# Fitting a minibinder to a DUF5615 family PIN-like protein

The binder covers a largely nonpolar helix face and the neighboring loops of its target, a DUF5615 family PIN-like protein from Rhodobacterales. Acidic side chains flank this patch.

Target sequence: MNLFFDECVSAGAAVHFRDTTAHATCHTRDINMSGATDTEVLAYCIAFDHTLITVNGKDFRKLCGKPDQMHPGLIIVPSVSKARQILSIEAALALISKEAPPETPQDWMVNRVVEVNFQGLVTHAELPKDGTYL

Starting binder, 93 residues: SEIRRRIKDVVLEIYNAYKEKFKSKEANEIMINFFRVNYRTYKKILRMPDARERLEKLYEILKEFLKELKKAKNDEELVALVEKYMEKIKALA

In silico complex, binder last:
Amino acid sequence: MNLFFDECVSAGAAVHFRDTTAHATCHTRDINMSGATDTEVLAYCIAFDHTLITVNGKDFRKLCGKPDQMHPGLIIVPSVSKARQILSIEAALALISKEAPPETPQDWMVNRVVEVNFQGLVTHAELPKDGTYL
Amino acid sequence: SEIRRRIKDVVLEIYNAYKEKFKSKEANEIMINFFRVNYRTYKKILRMPDARERLEKLYEILKEFLKELKKAKNDEELVALVEKYMEKIKALA
């Protein structure tokens, strides 16, 4: 998958997935996007087909929830330590790998949100809800 | 695969040109709409039997847009330009 790690997600988590998986990863710090607005982050993810990983679920749900809009997917993780963020992202990616077939993980994430709570519970839904915007 | 790489490269140039030149909330909103239209059209084209020919047309439209983007002087010119090119892109799929 192509994964974009938002500024508030650990840069060390992005390095971990880059070094230990076949995922293409980038972090806002790596591409000189420190201080970028949520709209600018989303524009990058859409332009370059990256699934966005963020702790800011409220604002990105609003942006990704607009009708008749496509987005490459949203993964929401809790604001916790690097080690716990890595576990949360691993749990999200495991759910995606289980649910995606026969689609690729990247294609399955289109117009979807996957959320990991503080207890490590993983949920997923369409975003926008009830949308068939493919 | 070479045409997909060229499309990725021109989209990167468009992104960098817009980011350097336009800072307003309105410019960011219209450009996210542009990238959404391009993304949707690109994904549709990949499922079509004549995908390669349509991707070549998409690349030429994106190159033309980049040239015009570099000439746009203000947010009003940007909005008009983006609306024009979103319609050209949609017509490919």

Initially, the binder's first helix lays V11, L12 and Y15 over target Y44, A47 and F48. Its second helix runs past target I46 toward the loop residues D49, M70 and D107.

All structures and binding effects here are computed predictions, not laboratory measurements. Each trial starts from the best design so far and is compared with it.

## Trial 1: Y15G and R36K

What happens with Y15G in the binder's first helix and R36K in its second? Predicted binding is weaker, and neither is kept. Y15 had rested against target Y44 and F48, while R36 hydrogen-bonded to target Q69 and the L63 backbone. The variant cannot be placed reliably. Losing the aromatic ring is a plausible cause, but this trial cannot separate the replacements.

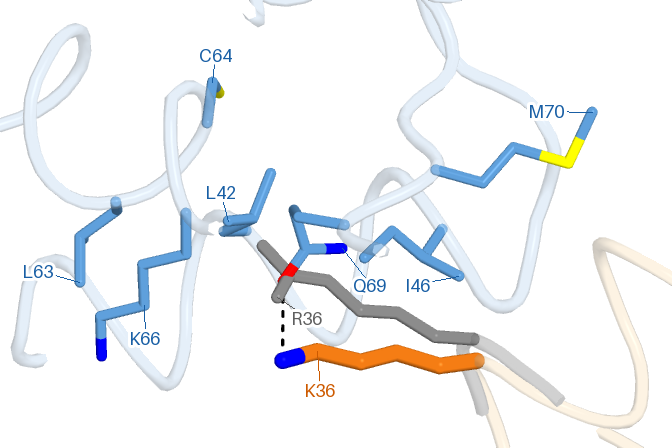
R36K, with the old side chain gray, the new one orange and target residues, including I46, L63 and Q69, blue. Here and below, any dashes link polar atoms that lie close in one sampled model; a bond that most other predictions lack is treated as absent in the text.

## Trial 2: Y39L

How does Y39L in the second helix fare? It brings a large predicted gain and is carried forward. Leucine still meets target I46, D49 and M70, giving up tyrosine's contact with P72 and hydrogen bond to D49. Binder V11 now also reaches target F48. The smaller side chain may let both helices settle better.

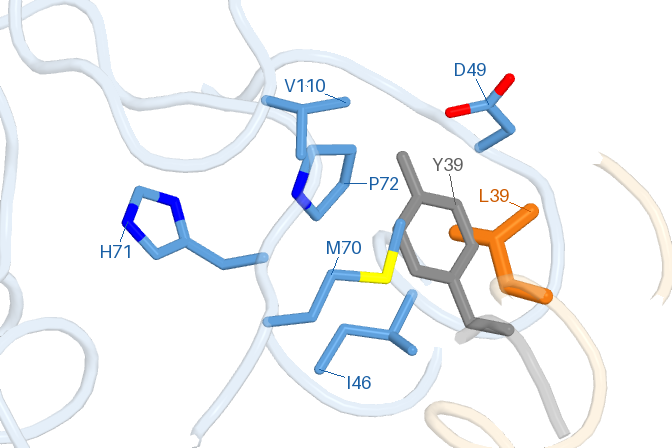
Y39L beside target I46, D49, M70 and P72.

## Trial 3: K44L

What does K44L, further along that helix, do? It is predicted to boost binding greatly and is kept. Lysine only grazed target L134, whereas leucine nestles against it, probably extending the nonpolar interface.

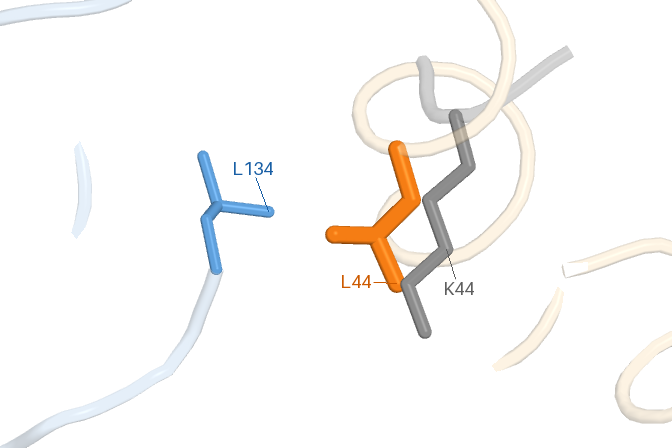
K44L next to target L134.

## Trial 4: K43R

Does K43R matter, given that the charge stays positive? It is computed to be unfavorable, so lysine stays. Arginine retains the salt bridges to target D49 and D107 but loses lysine's packing against M70, V110 and L134. This suggests that fit matters here beyond charge.

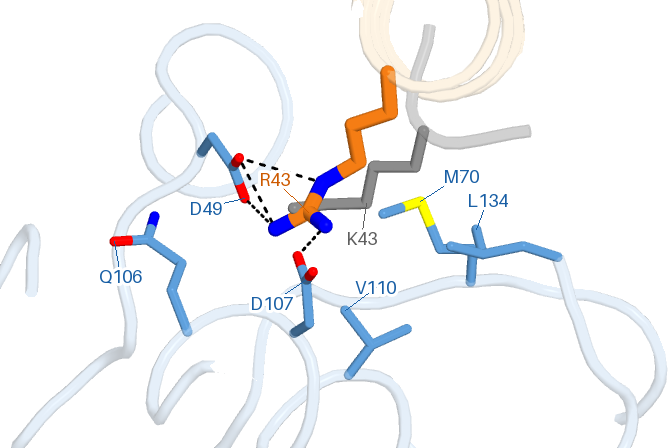
K43R among target D49, M70, D107, V110 and L134.

## Trial 5: R36K

What does R36K do alone? Predicted binding is essentially unchanged, and R36 stays. Lysine remains against target Q69 and M70, leaves I46, and hydrogen-bonds to the backbone of D68 instead of M70. This points to Y15G as the likelier problem in trial 1, although the binder has changed since.

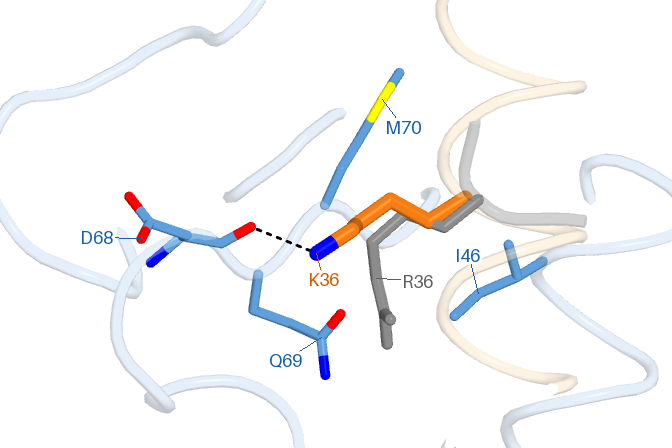
R36K near target I46, D68, Q69 and M70.

## Trial 6: V11A

What follows from V11A in the first helix? The result is a large predicted loss, and valine is retained. It had covered target A47 and F48, and with alanine no dependable binding arrangement emerges. Valine's branches probably fill space that a lone methyl group cannot.

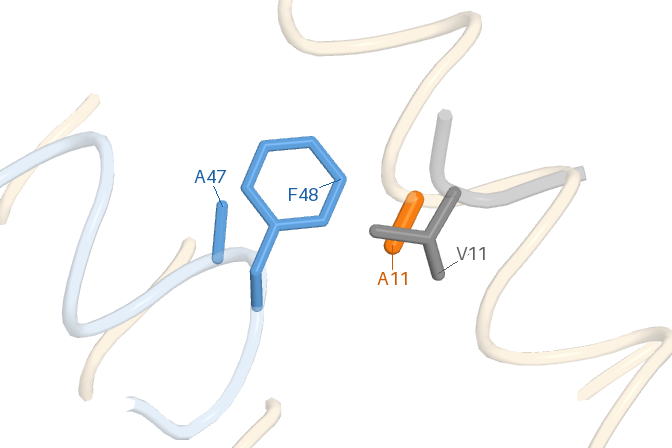
V11A facing target A47 and F48.

## Trial 7: R47E

How does the second helix take the charge reversal R47E? Predicted binding is much weaker, so arginine remains. Its salt bridge to target E103 disappears, and glutamate finds no lasting partner. Repulsion from this acidic region may add to the cost.

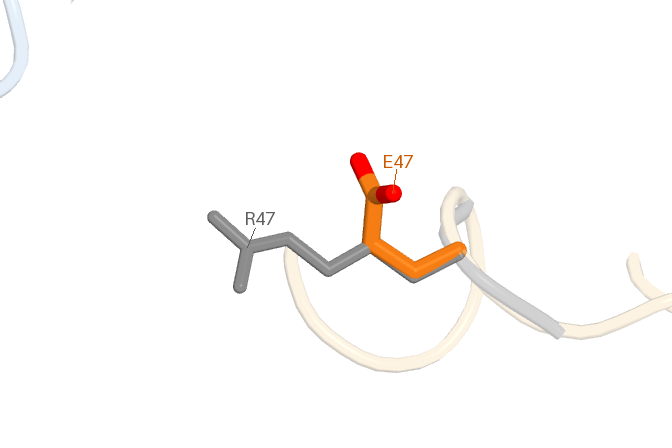
R47E, with the old binder laid onto the new pose and no target residue near enough to draw.

## Trial 8: Y15F

What if Y15F removes the tyrosine hydroxyl? Predicted binding holds level, and the replacement is not adopted. Phenylalanine keeps the contacts with target Y44 and F48 and adds A43. The ring appears to matter more than its hydroxyl.

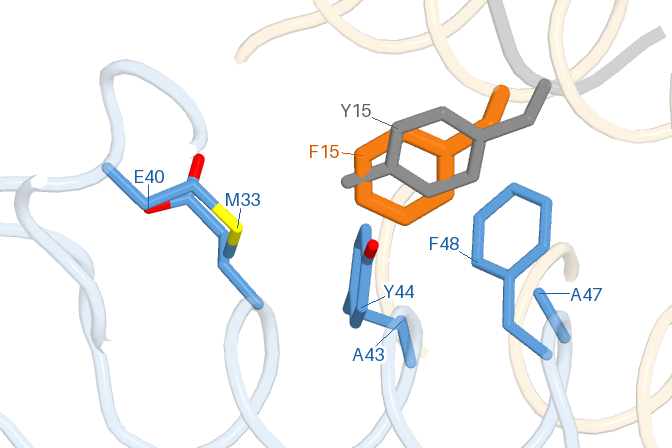
Y15F beside target A43, Y44 and F48.

## Trial 9: K43E

What comes of reversing a charge with K43E? It is computed to be highly unfavorable and is dropped. Lysine had paired with target D49 and D107, whereas the variant has no trustworthy placement. Glutamate would face those same carboxylates, making repulsion a likely explanation.

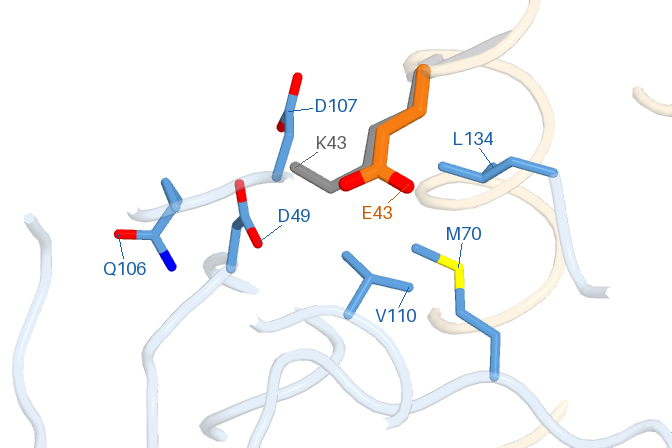
K43E laid onto the earlier design's pose, near target D49 and D107.

## Trial 10: F35W and L39R

How do F35W and L39R work together in the second helix? They are predicted to diminish binding sharply, and both are discarded. F35 had lain on target I46 and A47, and L39 on target I46, D49 and M70. The binder's position now becomes uncertain. Crowding by tryptophan, burial of arginine's charge, or both could be responsible.

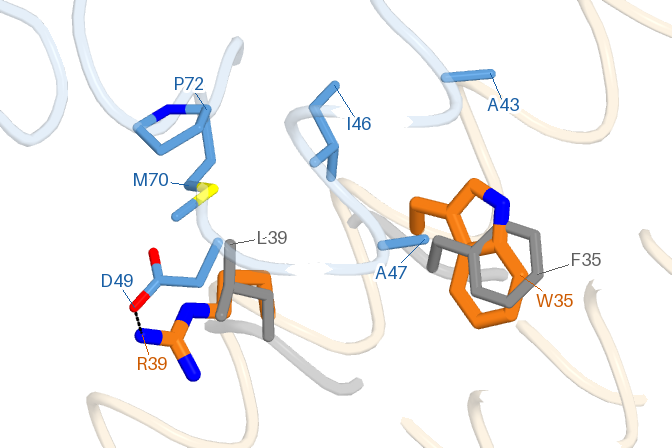
F35W and L39R near target I46, A47, D49 and M70.

## Trial 11: R47K and E87P

What about R47K combined with E87P? The pair gives a predicted loss and is set aside. The shorter lysine does not maintain arginine's salt bridge to target E103. Binder position 87 has no steady contact before or after, but proline could disrupt the fourth helix, where it sits. Either replacement might explain the result.

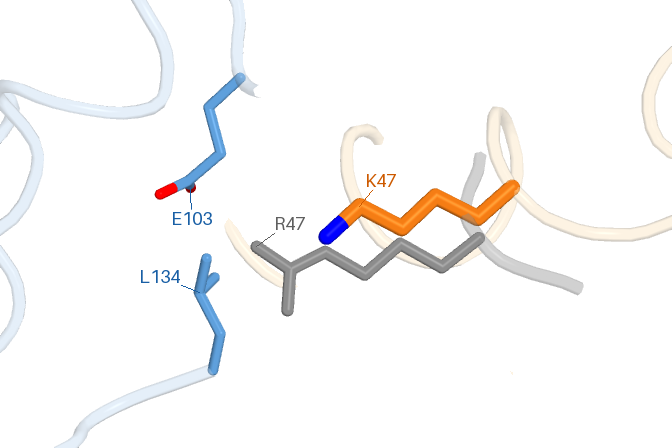
R47K with target E103 and L134.

## Trial 12: R36E

Does the opposite charge of R36E make a difference? The computed effect is neutral, and R36 stays. Glutamate leaves target I46 but, like arginine, touches Q69 and M70 and hydrogen-bonds to the M70 backbone. This position seems indifferent to the sign of its charge.

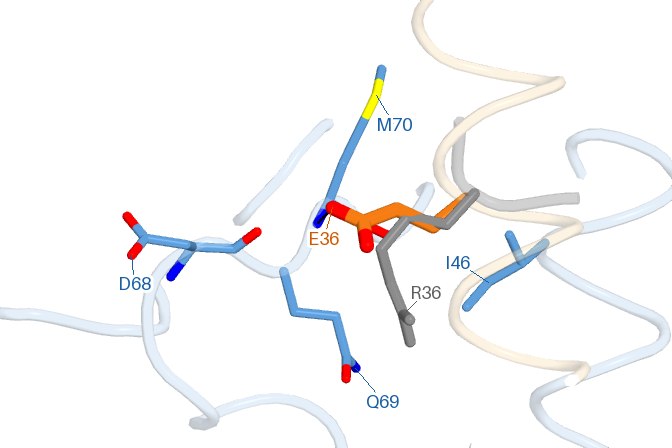
R36E near target I46, Q69 and M70.

## Trial 13: Y15W

What does the larger ring of Y15W do? Predicted binding is stronger, and tryptophan joins the best design so far. It holds target Y44 and F48 while spreading onto A43 and A47. Its broader face probably covers the nonpolar helix surface more fully.

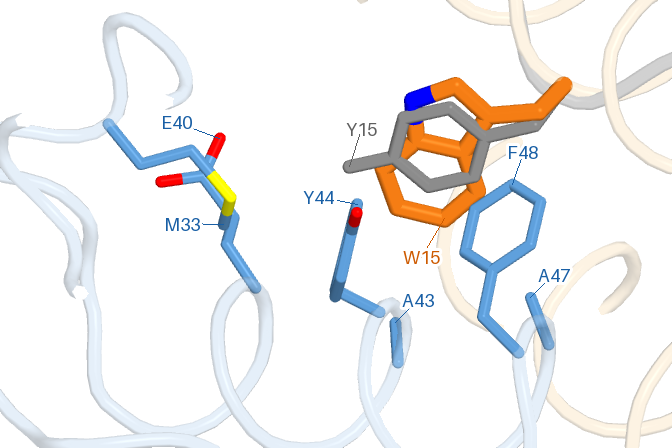
Y15W against target A43, Y44, A47 and F48.

## Trial 14: K25E and R36A

How do K25E and R36A, both in the second helix, turn out? Together they are computed to be favorable, and both are kept. K25 had no lasting contact, but glutamate accepts hydrogen bonds from target T37 and T39. Alanine gives up arginine's hydrogen bond and only brushes target I46, Q69 and M70.

Binder N28 and I32 also engage target T39, while binder W15 trades target A47 for M33. The new polar contacts may help, as may the room left by alanine, but neither replacement is tested alone.

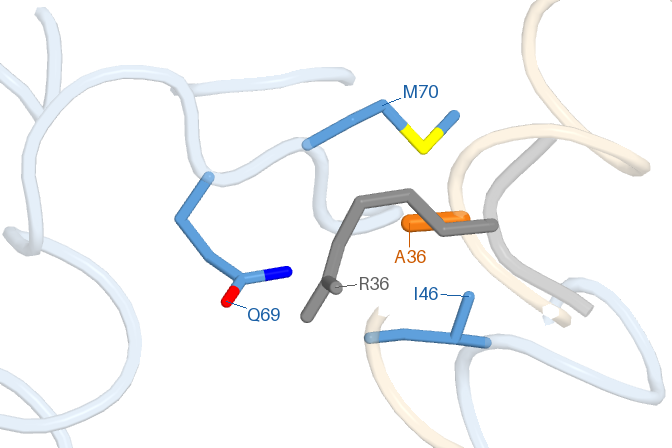
R36A beside target I46, Q69 and M70.

## Trial 15: I32S

What is the effect of I32S in the second helix? It is predicted to diminish binding, so isoleucine stays. Isoleucine spans target T39, L42 and A43, whereas serine reaches only A43. The small polar side chain probably leaves this patch poorly covered.

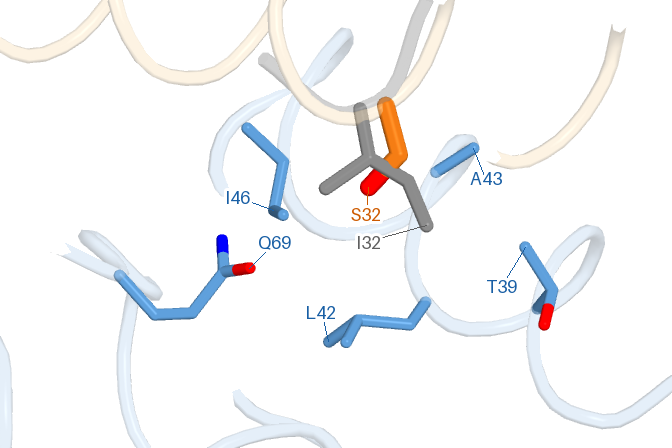
I32S facing target T39, L42 and A43.

## Trial 16: I32L

And how does I32L compare? Predicted binding hardly moves, and isoleucine is retained. Leucine preserves the contacts with target T39, L42 and A43 and adds I46. Nonpolar bulk seems more important here than exact branching.

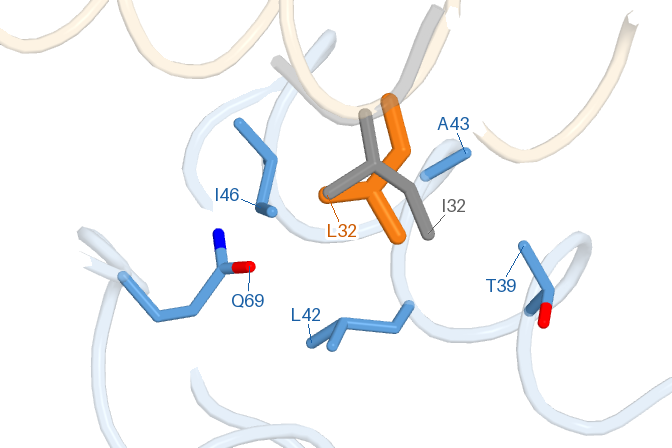
I32L facing target T39, L42, A43 and I46.

## Trial 17: K43L

What happens when K43L removes the charge altogether? There is no clear predicted gain or loss, and lysine stays. Leucine gives up the salt bridges to target D49 and D107 and touches only L134, so those bridges appear dispensable. Lysine and leucine share the target L134 contact that arginine lacked, though the contacts do not fully explain the tie.

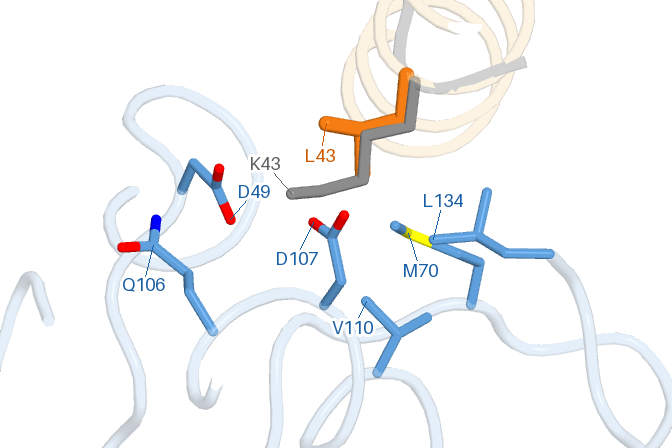
K43L among target D49, D107 and L134.

## Trial 18: N28D

Does N28D, early in the second helix, change anything? Predicted binding is about the same, and asparagine remains. Aspartate loses the hydrogen bond to target T39 and sits against the like-charged E40. Binder R40 gains contact with target Y133, but whether that compensates is unclear.

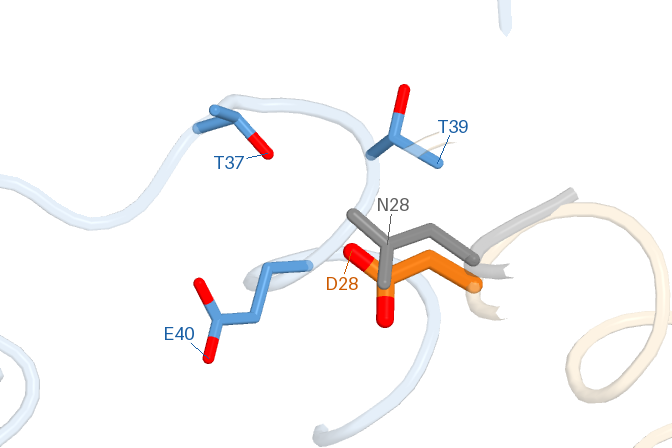
N28D near target T37, T39 and E40.

## Trial 19: L12G and F35K

What results from L12G in the first helix with F35K in the second? The predicted loss is large, and neither is kept. L12 had leaned on target F48, and F35 on target I46 and A47. The variant yields no reliable complex. Glycine removes packing and can loosen a helix, while lysine brings charge to a nonpolar patch, so either could be at fault.

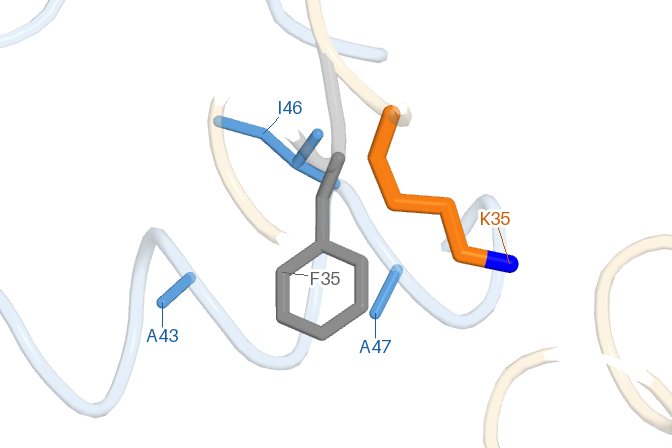
F35K beside target A43, I46 and A47.

## The resulting design

The best design overall comes from trial 14 and carries Y15W, K25E, R36A, Y39L and K44L. Its predicted binding is much stronger than the starting binder's, and its interface is modelled with confidence.

Final sequence: SEIRRRIKDVVLEIWNAYKEKFKSEEANEIMINFFAVNLRTYKLILRMPDARERLEKLYEILKEFLKELKKAKNDEELVALVEKYMEKIKALA

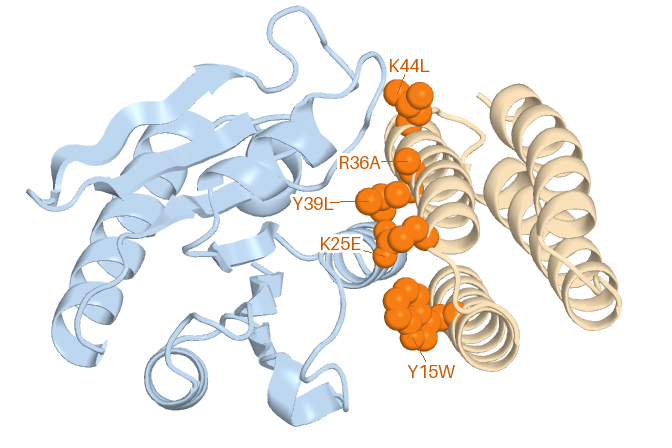
The final complex, with the target pale blue, the binder pale orange and side chains that differ from the start as orange spheres.

## What this target wants from a binder

The predictions favor nonpolar cover for the target helix from L42 to F48, supplied by binder V11, L12, W15, I32 and F35. Position 15 suits an aromatic ring, with tryptophan the best tried. Position 11 prefers valine to alanine, and 32 takes isoleucine or leucine. Support for L12 and F35 is less direct, since each changes only alongside another replacement. Toward the target's loops, leucines at binder positions 39 and 44 give the largest predicted gains.

Around this core, the predictions favor binder R47 near target E103 and D107, and binder E25 near target T37 and T39 when combined with binder A36. Binder position 43 accepts lysine or leucine, while 36 tolerates either charge and 28 tolerates aspartate.

They argue against shrinking the core side chains or making them polar, against arginine at binder position 43, and especially against glutamate at 43 or 47, opposite the target's acidic loops.